# Nanobody substitutions against a DUF721 domain-containing protein

The target is a DUF721 domain-containing protein from Acidobacteriota.

Target sequence: MRPPGGFSPLEAAADGVLRRMSSGESALLWIQARWPRIVGEPLSRKIAPAALSGRRLTLSLLDPSWRKPVEAALPELEKKLAVELPRVRPWVVLRKGDA

Starting nanobody, numbered sequentially along its chain: EVQLVESGGGLVQPGGSLRLSCAASGRTSSLPVMAWFRQAPGQEREFVAGIKVATGNTLYADSVRGRFTNSRDNSKNTLYLQMNSLRAEDTAVYYCAATDRYSLDDIEGSSSYAYWGQGTLVTVSS

All structures and effects described here are computed, and none has been confirmed by experiment.

## 1. Positions 33, 50 and 52

Combining V to L at position 33, G to T at position 50 and K to P at position 52 is predicted to weaken binding. In the starting design, V33 (CDR1) and K52 (CDR2) pack against target W91, which G50 only grazes. K52 also forms a salt bridge with target E78 and a hydrogen bond to the target's V92 backbone. Proline cannot supply these polar contacts, but the variant has no reliable pose, and no single substitution can be blamed.

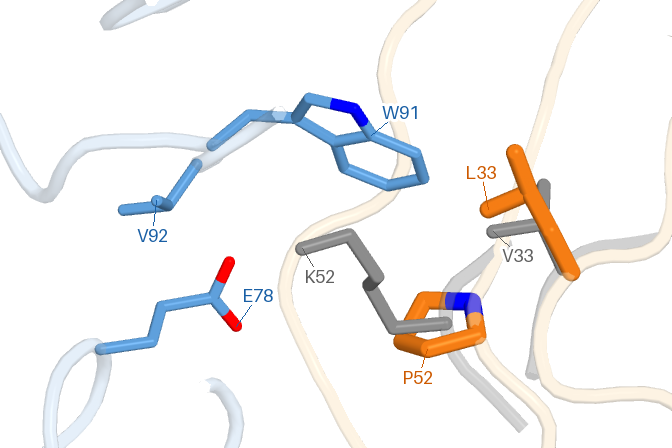
K to P at position 52 and V to L at position 33, overlaid on the parent's pose near target E78, W91 and V92, with old side chains gray, new ones orange and target residues blue. Here and below, any dashes link polar atoms that lie close in one sampled model; only those that persist from model to model count as bonds in the text.

## 2. Position 107

I to P at position 107, in CDR3, is predicted to strengthen binding. Proline keeps isoleucine's packing against target R56 and W91 and adds V93. Its compact ring may fit these strand residues better while steadying the loop. This design becomes the parent.

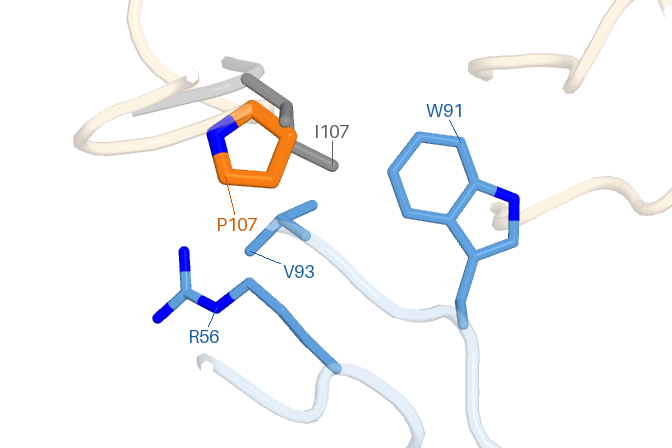
I to P at position 107, with target R56, W91 and V93.

## 3. Position 108

With E to D at position 108, predicted binding is stronger. The parent's E108 has only marginal contact with target R56, whereas aspartate forms a salt bridge with it. The shorter side chain seems to place the same charge better, and it is carried forward.

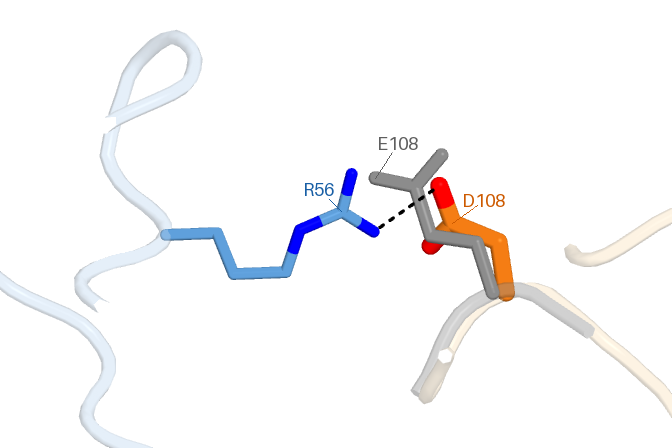
E to D at position 108, with target R56.

## 4. Position 103

S to A at position 103 is predicted to weaken binding. Alanine packs on target L94 but gives up serine's hydrogen bonds to target R67 and E71, and the binder's Y102 loses its backbone hydrogen bond with L94. In this loop, the new packing apparently fails to compensate, so serine stays.

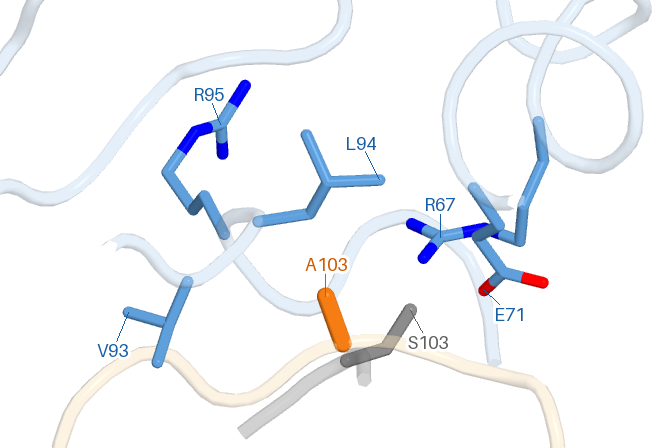
S to A at position 103, with target R67, E71 and V93 to R95.

## 5. Position 102

Predicted binding is weaker with Y to R at position 102. Tyrosine lies against target L74 and P75 and forms a backbone hydrogen bond with target L94. Arginine instead packs on target E71, and the binder's D105 loses hold of target K96. Despite some new packing elsewhere, an aromatic ring seems better suited to this nonpolar helical patch. The parent is kept.

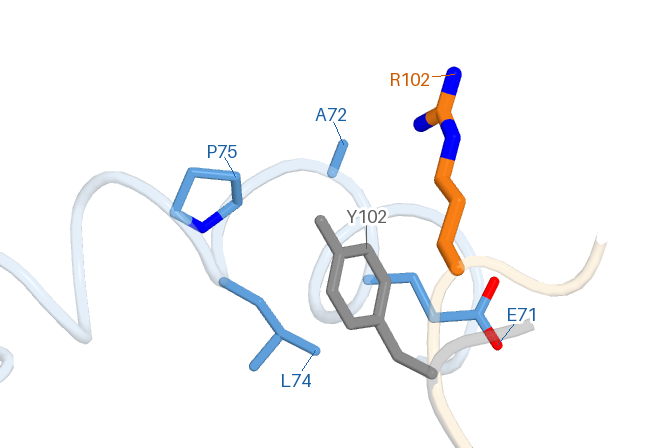
Y to R at position 102, with target E71, A72, L74 and P75.

## 6. Positions 101 and 105

R to T at position 101 with D to P at position 105 leaves predicted binding essentially unchanged. T101 removes a positive charge near target K96 and hydrogen-bonds to target E71. P105 still packs on K96 but lacks aspartate's hydrogen bond to its backbone. Gains and losses may cancel, and neither substitution is retained.

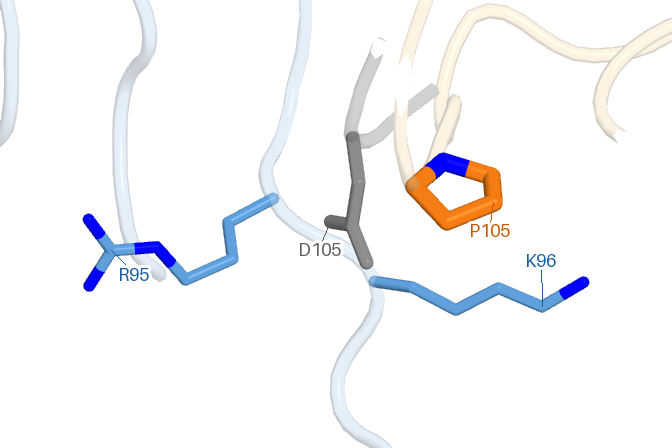
D to P at position 105, with target R95 and K96.

## 7. Position 58

T to E at position 58, in CDR2, is predicted to weaken binding. Both residues hydrogen-bond to target R55 through their backbone, so the contacts do not explain the loss. Threonine remains.

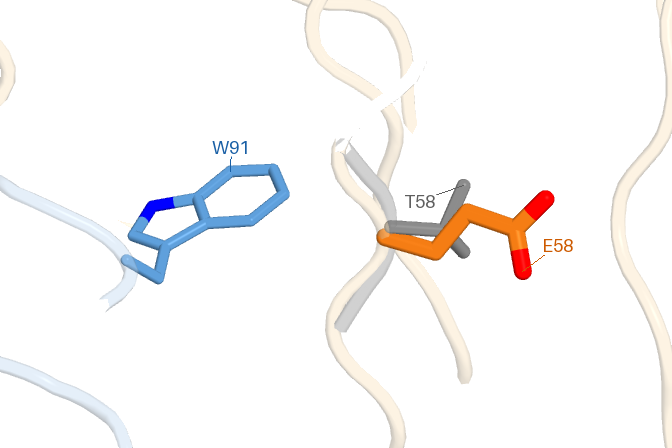
T to E at position 58, with target W91.

## 8. Positions 102, 103 and 105

Together, Y to F at position 102, S to A at position 103 and D to E at position 105 are predicted to strengthen binding. F102 loses the backbone bond with target L94 but extends its packing from target L74 and P75 to E78. A103 trades serine's hydrogen bonds for packing on target V93, and E105 shifts from target K96 to R95. Elsewhere, the binder's R101 gains a salt bridge with target E71, while its T55 and L59 pack on target K79 and R55, respectively.

All three substitutions enter the parent, and credit belongs to the set. Since A103 alone was unfavorable, its effect appears to depend on its neighbors.

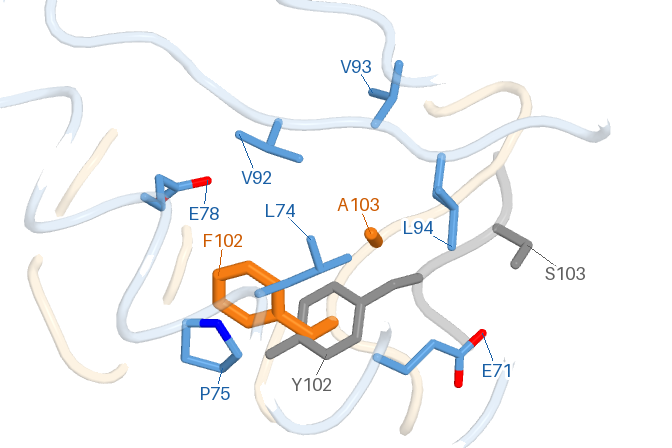
Y to F at position 102 and S to A at position 103, with target E71, L74, P75, E78 and V92 to L94.

## 9. Positions 55, 102 and 107

A design with T to Y at position 55, F to Y at position 102 and P to N at position 107 has weaker predicted binding. Y55 still packs on target K79, and Y102 adds a hydrogen bond to target E78. However, N107 loses proline's packing on target W91 and V93, and the binder's N57 also disengages from W91. Poorer coverage of these strand residues is a plausible cause, though it is not isolated. The parent stands.

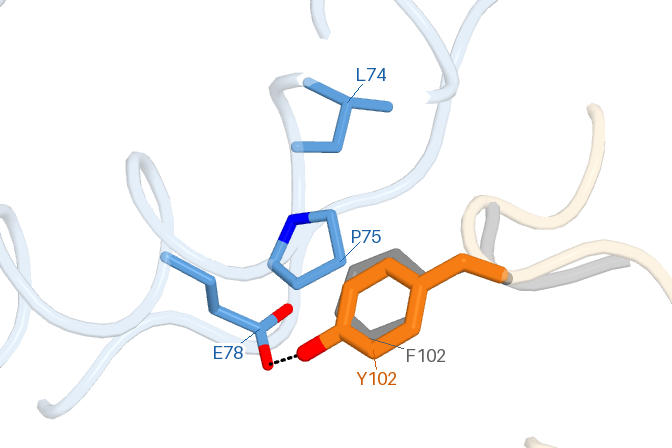
F to Y at position 102, with target L74, P75 and E78.

## 10. Positions 52 and 55

K to Y at position 52 with T to S at position 55 is predicted to weaken binding greatly. Y52 keeps the contacts with target W91 and the V92 backbone, but packs on target E78 without a salt bridge. S55 leaves target K79. CDR3 suffers too, losing its salt bridge to target E71, packing on V93 and backbone bond with L94. Removing lysine's charge may contribute, although the two effects cannot be separated. Both are discarded.

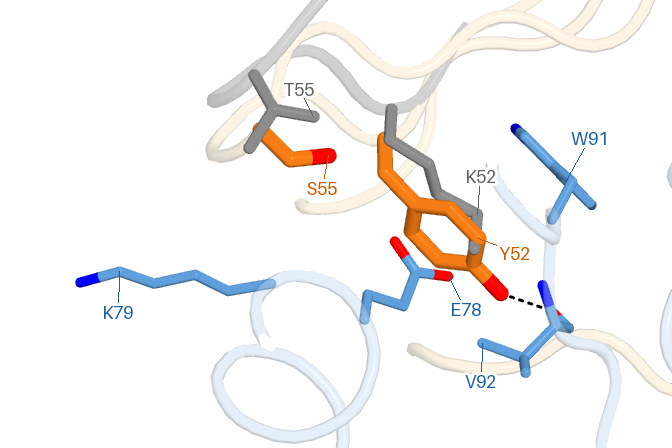
K to Y at position 52 and T to S at position 55, with target E78, K79, W91 and V92.

## 11. Positions 52, 101 and 108

Predicted binding is far weaker with K to T at position 52, R to G at position 101 and D to E at position 108. The original residues form salt bridges with target E78, E71 and R56, respectively. The variant cannot be placed with confidence, so disruption of these pairings is only an inference. The parent is unchanged.

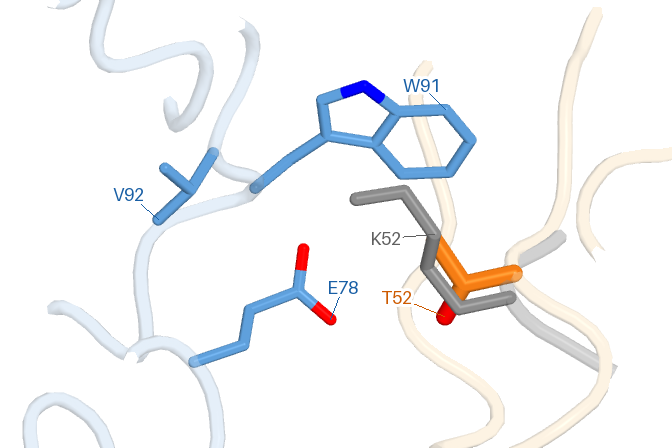
K to T at position 52, with target E78, W91 and V92.

## 12. Position 33

V to F at position 33 is predicted to weaken binding sharply and is rejected. Valine packs against target W91, while the phenylalanine variant yields no dependable pose. The large ring probably overfills the space beside the tryptophan.

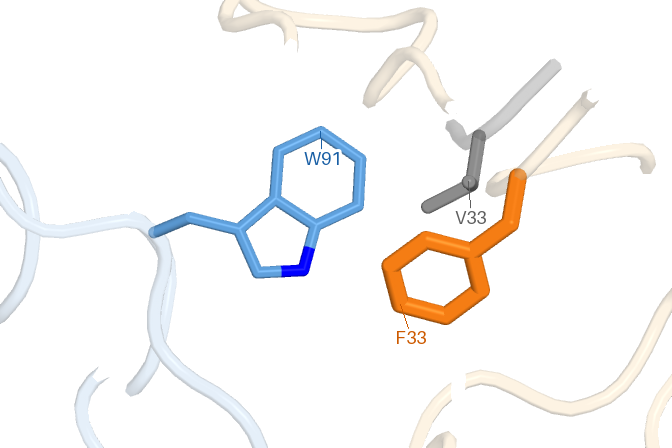
V to F at position 33, with target W91.

## 13. Positions 32 and 104

Pairing P to A at position 32 with L to P at position 104 gives stronger predicted binding. Neither residue at position 32 has a lasting target contact. P104, which lacks an amide hydrogen, loses leucine's backbone bond with target L94 and only brushes V93. In CDR2, T55 gains packing on target P75 and a hydrogen bond to E78, and N57 packs on E78, although some contacts with target R55, R56 and W91 disappear. The benefit may come indirectly from repositioned loops. Both substitutions are carried forward.

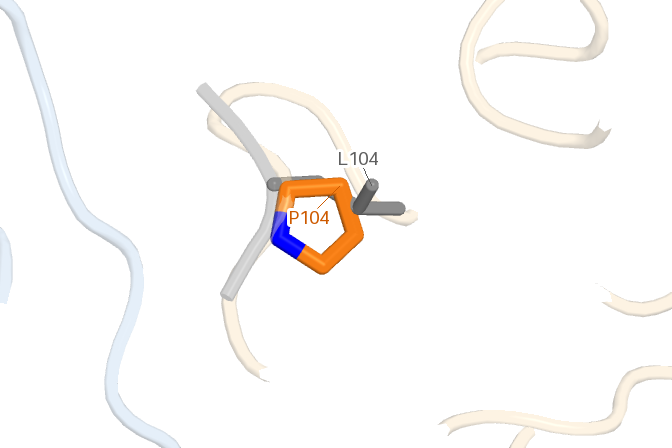
L to P at position 104, with no target residue close enough to draw.

## 14. Position 101

R to D at position 101 makes no appreciable difference to predicted binding. Arginine now sits near the positive target R67, and aspartate sits near the negative target E71. One repulsion seemingly replaces another, and arginine stays.

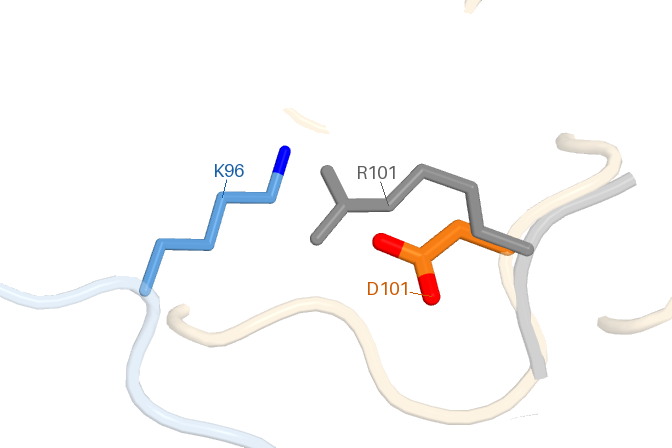
R to D at position 101, with target K96.

## 15. Positions 57 and 103

N to T at position 57 with A to G at position 103 is predicted to weaken binding. T57 keeps its contacts with target E78 and W91 but loses asparagine's hydrogen bonds to target R55 and the P90 backbone. G103 preserves the backbone bond that alanine now makes with target L94, but has no methyl group to pack on V92, V93 and L94. Either loss could matter, and the parent is retained.

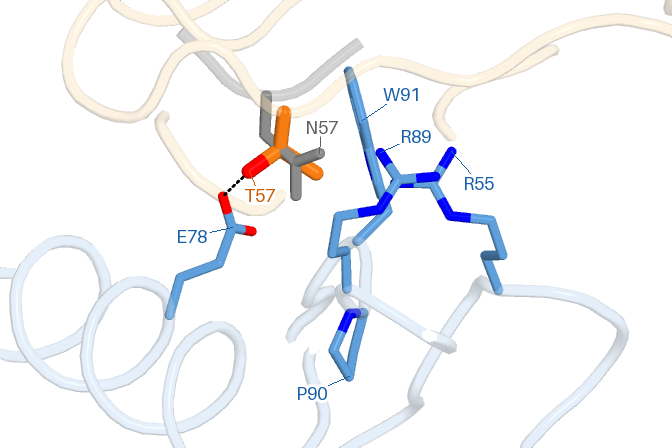
N to T at position 57, with target R55, E78 and R89 to W91.

## 16. Position 114

A to G at position 114, in CDR3, leaves predicted binding about the same and is not adopted. Neither residue engages the target consistently. The binder's R101 is no longer close to target R67, with no evident benefit.

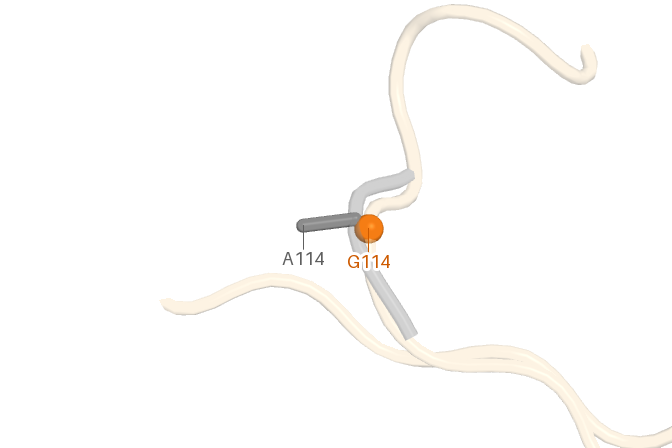
A to G at position 114, with no target residue close enough to draw.

## 17. Positions 33 and 114

Predicted binding holds level with V to I at position 33 and A to G at position 114. Isoleucine packs on target W91 as valine does. Since G114 was neutral alone, position 33 appears to tolerate one extra carbon. The parent is kept.

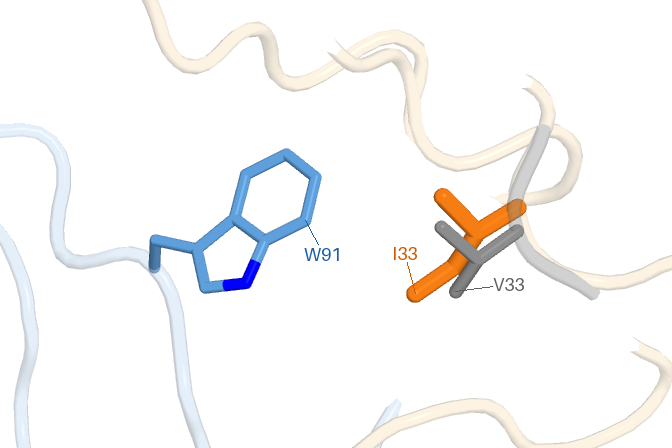
V to I at position 33, with target W91.

## The final design and the target's preferences

Design 13 is the best overall, with a confidently modelled interface and far stronger predicted binding than the start. It carries A32, F102, A103, P104, E105, P107 and D108.

Final sequence: EVQLVESGGGLVQPGGSLRLSCAASGRTSSLAVMAWFRQAPGQEREFVAGIKVATGNTLYADSVRGRFTNSRDNSKNTLYLQMNSLRAEDTAVYYCAATDRFAPEDPDGSSSYAYWGQGTLVTVSS

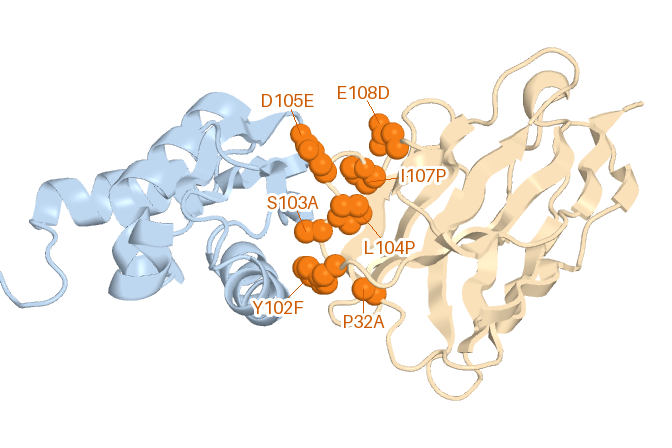
The final complex, with the target pale blue, the binder pale orange and side chains that differ from the start as orange spheres.

The predictions favor a binder that surrounds target W91 and covers the adjoining strand, using valine or isoleucine at position 33, L59 and a compact proline at 107. An aromatic ring at 102 suits target L74 and P75. Alanine at 103 fits against target V92 to L94, although it was favored only alongside F102 and E105. Around this core, the preferred polar partners are K52 for target E78, N57 for target R55 and E78, and the short acid D108 for target R56. Positions 101 and 114 appear more permissive.

The predictions disfavor phenylalanine at 33, glutamate at 58 and arginine at 102. They also argue against replacing K52: every design that did so has weaker predicted binding, though each carried other substitutions as well.